Mutational analysis of a nanobody designed against a bacterial Ig-like domain-containing protein

The target was a bacterial Ig-like domain-containing protein, or possibly one domain of it, with the sequence: MSPPVYTRRLSATEIKAGFIMILKGSLKLFPPPGEKFTLHVKRKEFQVRIHKVSCKCRGPDKPHFHWYLDASEFINLIPSKAKTEVTLFKVKEGVYQLEVLK

The starting binder was a nanobody, numbered sequentially rather than by an antibody scheme: QVQLVESGGGVVQTGDSLMLSCTVSGHSEYFFLVGWFRQTPRKQREFVAAIFNFGVFTIYGNSVKGRFTVSRDNAKNMVYLRMNSLKPEDTAVYFCAVTGNLDSDPEYSEEYAYWGQGTQVTVSS

Computed backbone of the complex, before any changes:
């Protein structure tokens, strides 16, 4: 049985700004927000964590949250074109891998 | 209900610096991104810079990278555009705008929901 993966087609915003959004439904694939883990990108290692940000972008009565990885240290290892697809998956406890699909 | 007001425009000389301000009235937490654009009568609206309301993330247009700096002051609900080494080509009306859409291209003006009325910057030779 293959492990579950997080797949994301990166927006121009994510690539240009240097972050990767993590959708709420996929948070269970990762350590709890705030907890550091190791991410491998093209044979390099980075210490990362999922950041949580509050938002009322759907109106003042509908607060919600977004989650992201700060990719500023490794975004240059990923193709810069919009809609580049990446996958993130667990290799072992506390260690994850990022792969570029397109 | 959401209003953006630019200020700080004026007439300056080539090589001068100028700082523009954008005040967002209403709930700035509705929007992830404040962008600066500029418009001249002879050219299409051009993306200048953008700053996110989280992290330390900024984006710059190629024509201003290295000369302009965007920053924010959350206590004052203000976003700033510091423009250094100004050139006559920087002469334009400067606008700030906001969007909550993170799945788009931030350089594309059509992605921004609310706009200010603009402030004129004129750079003399």
């Amino acid at each position: 049985m293959s492990p579950p993966v997080y797949t994301r087609r990166l927006s121009a915003t994510e690539i240009k700004a240097g972050f990767i959004m993590i959708l709420k439904g996929s948070l269970k694939l990762f350590p709890p927000p705030g907890e550091k883990f190791t991410l491998h990108v093209k044979r390099k290692e980075f210490q990362v964590r999922i950041h949580k940000v509050s938002c009322k972008c759907r109106g003042p009565d509908k607060p919600h949250f977004h989650w992201y990885l700060d990719a500023s240290e490794f975004i240059n290892l990923i193709p810069s074109k919009a809609k580049t697809e990446v996958t993130l998956f667990k290799v072992k406890e506390g260690v994850y891998q990022l792969e570029v699909l397109k | 209900q959401v209003q953006l007001v630019e200020s700080g425009g004026g007439v300056v000389q080539t090589g001068d610096s100028l700082m523009l301000s954008c005040t967002v009235s209403g709930h700035s937490e509705y929007f992830f991104l404040v962008g600066w654009f500029r418009q001249t009568p002879r050219k299409q609206r051009e993306f200048v810079a953008a700053i996110f309301n989280f992290g330390v993330f900024t984006i710059y247009g190629n024509s201003v990278k290295g000369r302009f700096t965007v920053s924010r002051d959350n206590a004052k609900n203000m976003v700033y555009l510091r423009m250094n080494s100004l050139k006559p080509e920087d002469t334009a009306v400067y606008f700030c705008a906001v969007t909550g859409n993170l799945d788009s291209d931030p350089e594309y003006s059509e992605e921004y929901a609310y706009w200010g009325q603009g402030t004129q910057v004129t750079v003399s030779s």

The site on the target comprised a helical stretch from Ala12 to Ala17, strands bearing Arg8, Phe19, Met21, Val53, Cys55, His66 and Tyr68, and a loop containing Lys56, Cys57 and Pro60. All three of the nanobody's binding loops, CDR1 to CDR3, reached this surface. Every structure, and every gain, loss or lack of effect, was estimated by computation rather than measured. Each variant was built on and compared with the baseline, the best design up to that point.

1. With tyrosine in place of Phe54 (CDR2) and tryptophan in place of Ser104 (CDR3), predicted affinity fell sharply. Phe54 had rested against target Phe19, Val53 and Tyr68, while Ser104 had made a backbone hydrogen bond to target Thr13. Added polarity or bulk may have disturbed the fit, but the variant could not be placed reliably.

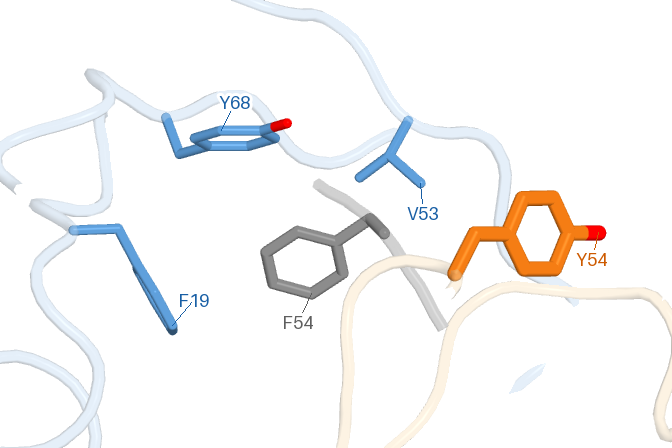
Tyrosine (orange) in place of Phe54 (gray) is shown with target Phe19, Val53 and Tyr68 (blue), the variant overlaid on the earlier design's pose. These views use one predicted model apiece and draw its polar contacts as dashes; the description keeps to bonds found in a majority of the models.

2. Isoleucine in place of Phe54 and tyrosine in place of Asp105 (CDR3) were strongly disfavored by the calculation. The pair removed an aromatic ring from a hydrophobic patch and a carboxylate from a salt bridge with target Lys16. No dependable complex emerged to show which loss mattered.

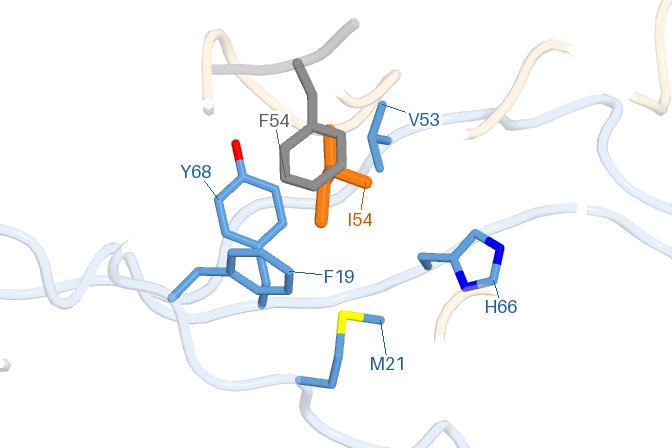
Isoleucine in place of Phe54 is shown with target Phe19, Met21, Val53, His66 and Tyr68.

3. A variant with alanine in place of Phe52, phenylalanine in place of Gly55 (both CDR2) and threonine in place of Pro106 (CDR3) underperformed severely in silico. Phe52 had covered target Thr13, Ala17 and Phe19, Gly55 had grazed target Tyr68, and Pro106 had met the helix. A cavity at 52 or crowding at 55 was plausible, although the binding geometry remained unresolved.

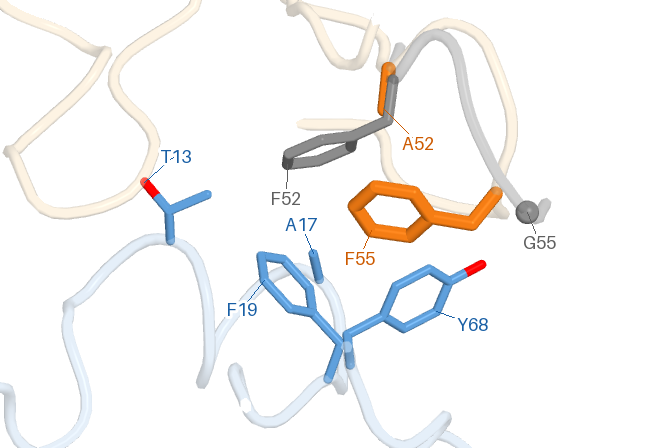
Phenylalanine in place of Gly55 and alanine in place of Phe52 appear with target Thr13, Ala17, Phe19 and Tyr68.

4. Serine in place of Tyr30 (CDR1) raised predicted affinity and entered the baseline. The tyrosine had lain along the target loop from Lys56 to Pro60, whereas serine hydrogen-bonded to the backbone of target Ser54. Binder Phe31 gained target Met21, Val53 and Cys55, while binder Phe32 and Leu102 lost packing in that region. The smaller residue probably let CDR1 settle differently.

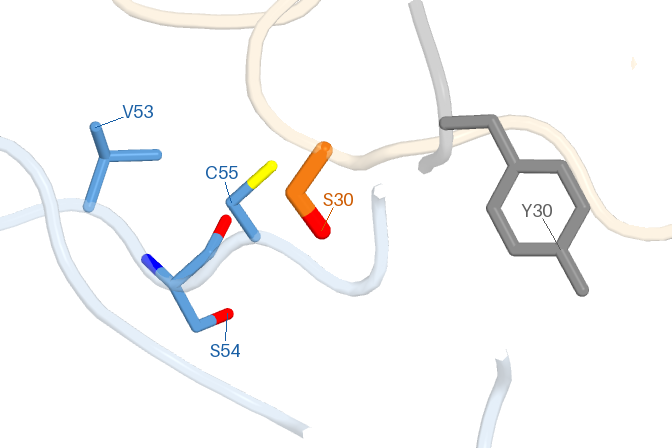
Serine in place of Tyr30 is shown with target Val53, Ser54 and Cys55, the old binder overlaid on the new pose.

5. Asparagine in place of Phe52, leucine in place of Ile59 (CDR2) and arginine in place of Ser104 gave a variant expected to be a much weaker binder. All the original residues had engaged the target helix, Ile59 at Lys16 and Ala17. No reliable arrangement was found, and no single mutation could be blamed.

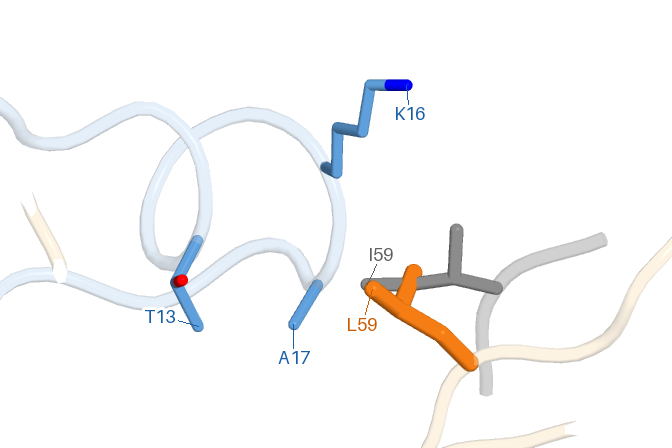
Leucine in place of Ile59 appears with target Thr13, Lys16 and Ala17.

6. Arginine in place of Thr58 (CDR2) left predicted affinity essentially unchanged and was not retained. Threonine had only brushed target Lys16 and Ala17, and arginine found no lasting partner, suggesting a peripheral position.

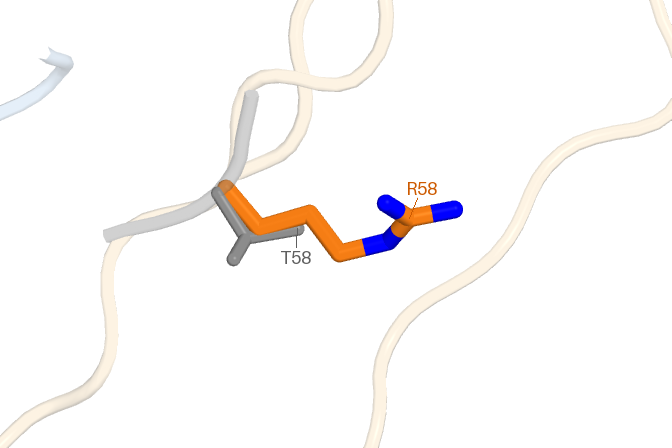
Arginine in place of Thr58 is shown with no target residue near enough to draw.

7. Serine in place of both Glu29 and Phe31 (CDR1), with alanine in place of Pro106, lowered predicted affinity greatly. Ser31 hydrogen-bonded to target Ser54 but gave up the ring's packing against target Met21, Val53, Cys55 and His66, and position 29 lost target Cys57. Ala106 made a backbone hydrogen bond to target Thr13, while binder Ser30, Leu102 and Ser104 lost hydrogen bonds. The new polar contacts apparently failed to compensate.

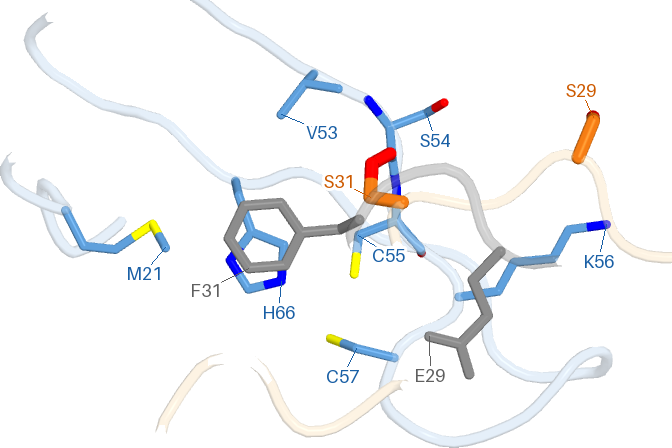
Serines in place of Phe31 and Glu29 appear with target Met21, Val53 to Cys57, and His66.

8. The combination of methionine in place of Glu29 and tyrosine in place of Asp103 (CDR3) was disfavored by the calculation. Both new side chains merely skimmed the target, and binder Phe31 withdrew from target Met21 and Val53. Neutral tyrosine could not preserve the aspartate's salt bridge with target Arg8, a likely contributor.

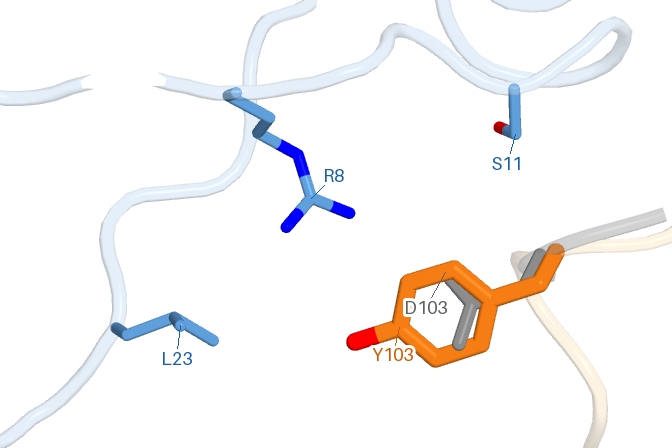
Tyrosine in place of Asp103 is shown with target Arg8, Ser11 and Leu23.

9. A variant with serine in place of Gly100 and valine in place of Pro106, both in CDR3, outperformed the baseline in silico and replaced it. Ser100 lightly touched target Cys57. Val106 kept proline's packing against target Thr13 and added a backbone hydrogen bond to it, perhaps through the amide hydrogen that proline lacks. CDR1 also shifted: His27 reached target Pro60, Phe32 regained target Cys55 and His66, and Phe31 left target Met21 and Val53. The mutations' separate contributions were unknown.

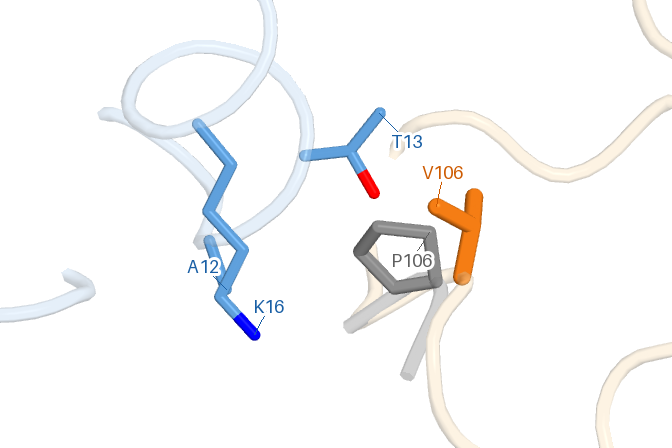
Valine in place of Pro106 appears with target Ala12, Thr13 and Lys16.

10. With leucine in place of Phe32 (CDR1), predicted affinity stayed about level, and the baseline stood. Leucine kept contact with target Cys55 but not His66, so the aromatic ring seemed dispensable.

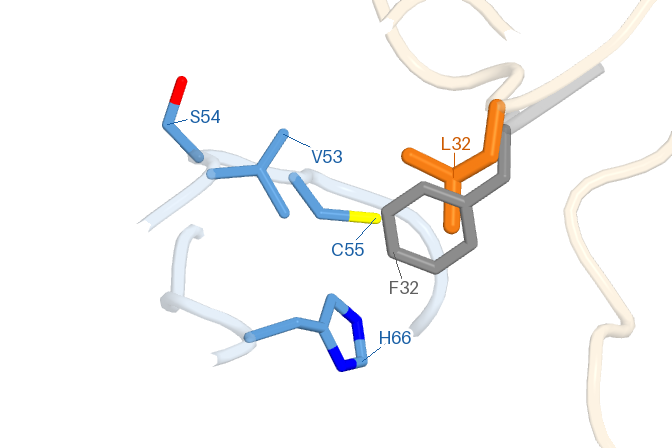
Leucine in place of Phe32 is shown with target Val53, Ser54, Cys55 and His66.

11. Tyrosine in place of Ser30 and valine in place of Asp103 yielded a variant expected to be a weaker binder. Position 30 traded a hydrogen bond to the backbone of target Lys56 for packing, and binder Glu29 lost its salt bridge with that lysine. Valine gave up the pairing with target Arg8. New backbone hydrogen bonds between CDR3 and the helix seemingly did not offset these losses.

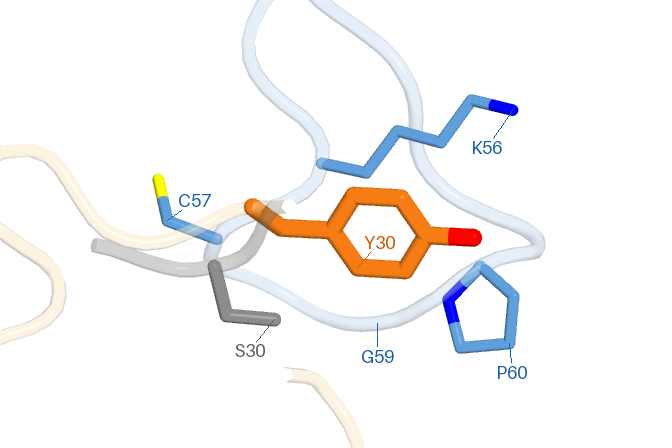
Tyrosine in place of Ser30 appears with target Lys56, Cys57, Gly59 and Pro60.

12. With leucine in place of Phe52, isoleucine in place of Leu102 (CDR3) and asparagine in place of Asp105, predicted affinity dropped steeply. Leu52 reached target Phe19 but no longer Thr13 or Ala17, and the backbone hydrogen bond at 102 moved from target Ser11 to Thr13. Asn105 reduced the salt bridge with target Lys16 to a hydrogen bond. Together these changes probably loosened the hold on the helix.

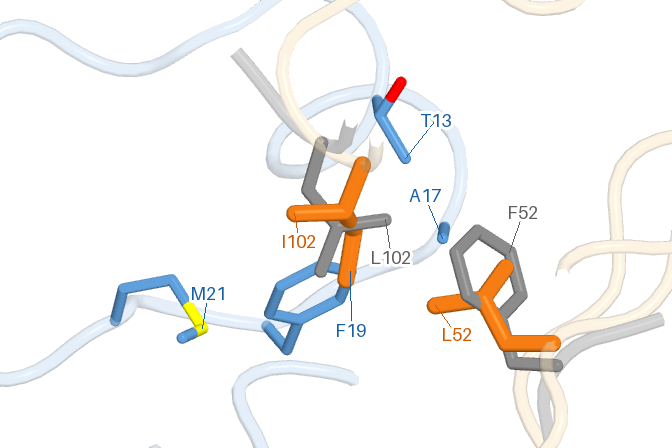
Isoleucine in place of Leu102 and leucine in place of Phe52 appear with target Thr13, Ala17, Phe19 and Met21.

13. Threonine in place of both Ile59 and Asp103, with phenylalanine in place of Glu107 (CDR3), was heavily disfavored by the calculation. The mutations removed acidic partners of target Arg8 and Lys16 and reduced the hydrophobic surface facing the helix. These losses may have compounded, though the variant's position on the target was uncertain.

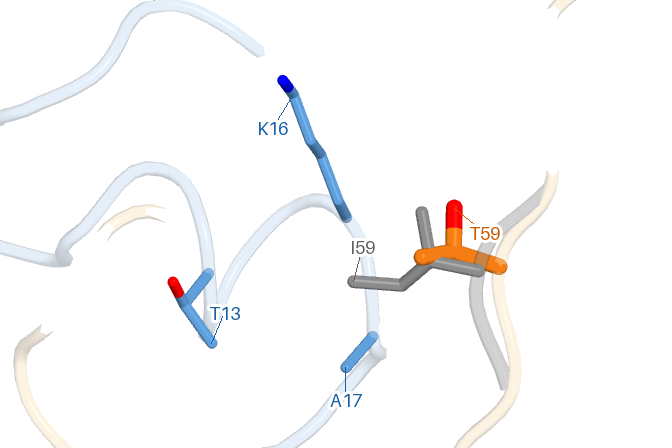
Threonine in place of Ile59 is shown with target Thr13, Lys16 and Ala17, the variant overlaid on the earlier design's pose.

14. Glycine in place of Ser28 (CDR1), leucine in place of Phe32 and threonine in place of Ser104 were favored by the calculation and carried forward. Position 28 still had no stable contact, Leu32 met target Cys55 and His66, and Thr104 preserved the hydrogen bonding to target Thr13. Binder Phe31 and Ser100 gained packing against target Cys57, and binder Ser30 against target Lys56, although polar contacts to that lysine were lost. Since Leu32 alone had been neutral, the gain presumably involved the other mutations, but the contacts did not clearly explain it.

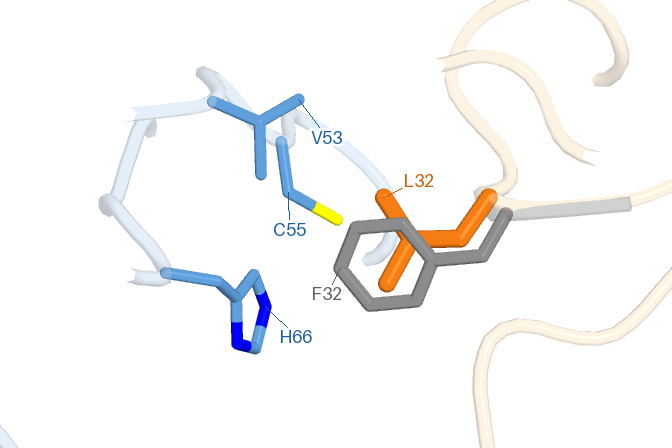
Leucine in place of Phe32 appears with target Val53, Cys55 and His66.

15. A variant with asparagine in place of Ser30, isoleucine in place of Val106 and leucine in place of Glu107 underperformed in silico. Asn30 added hydrogen bonds to target Lys56 and Cys57, and Ile106 reproduced valine's contacts. Leu107 still lay against target Lys16 but could form no salt bridge, while binder Asp103 approached the like-charged target Glu14. Poorer electrostatics was a plausible cause.

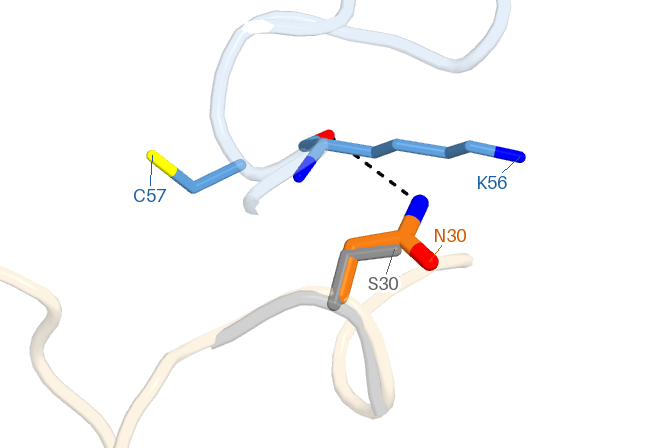
Asparagine in place of Ser30 is shown with target Lys56 and Cys57.

16. Tyrosine in place of Leu32 and valine in place of Phe54 caused a large fall in predicted affinity. Tyr32 disengaged from the target, and the contacts of CDR1 rearranged. Val54 retained target Val53 but lost Phe19 and Tyr68, presumably being too short to span the patch.

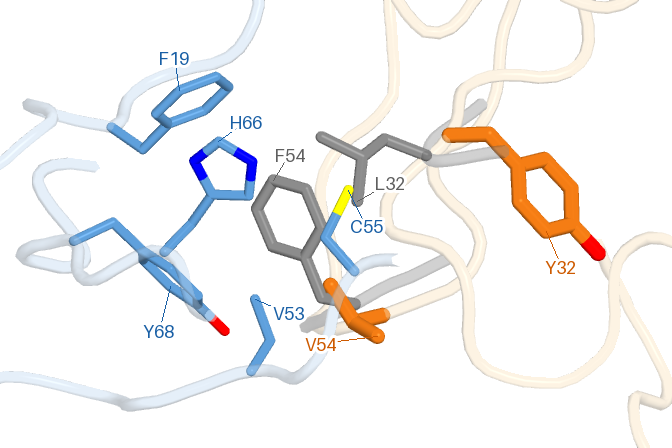
Valine in place of Phe54 and tyrosine in place of Leu32 appear with target Phe19, Val53, Cys55, His66 and Tyr68.

17. With valine in place of Leu32 and tyrosine in place of Phe54, the nanobody was expected to be a far weaker binder. Val32 kept target Cys55 but lost His66, and Tyr54 kept target Val53 and Tyr68 but lost Phe19. The hydroxyl may have suited this hydrophobic patch poorly, though its effect was not isolated.

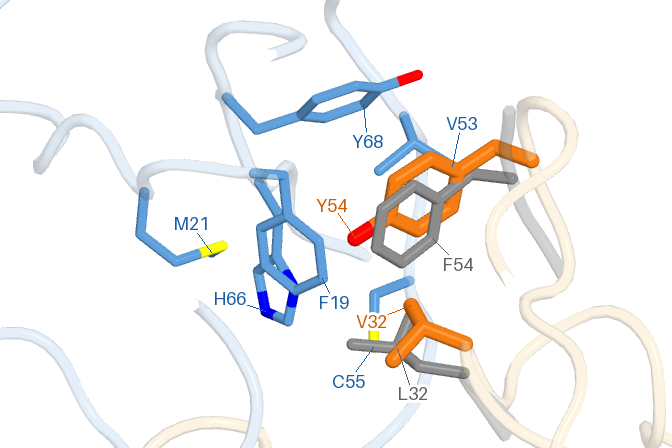
Tyrosine in place of Phe54 and valine in place of Leu32 appear with target Phe19, Met21, Val53, Cys55, His66 and Tyr68.

The best design overall was variant 14, whose predicted affinity far exceeded that of the starting nanobody. It carried Gly28, Ser30, Leu32, Ser100, Thr104 and Val106, in the sequence: QVQLVESGGGVVQTGDSLMLSCTVSGHGESFLLVGWFRQTPRKQREFVAAIFNFGVFTIYGNSVKGRFTVSRDNAKNMVYLRMNSLKPEDTAVYFCAVTSNLDTDVEYSEEYAYWGQGTQVTVSS

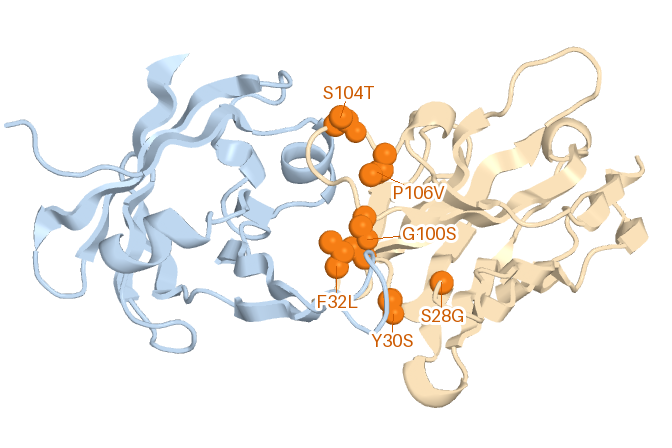
The final complex is shown with the target pale blue, the binder pale orange and side chains that differ from the start as orange spheres.

The predictions favored a binder with an aromatic CDR2, in which Phe52, Phe54 and the unmutated Phe57 surrounded target Phe19, with hydrophobic Ile59 against the helix. In CDR3 they favored acidic side chains, Asp103 for target Arg8 and Asp105 and Glu107 for target Lys16, together with backbone hydrogen bonds from Leu102, Thr104 and Val106 to target Ser11 and Thr13. Near target Cys55 to Cys57, serine was preferred to tyrosine at binder position 30, and either leucine or phenylalanine served at 32. The calculations argued against replacing Phe52 or Phe54, neutralizing those CDR3 acids, or placing a bulky residue at 104, although each of these changes was tested only alongside other mutations.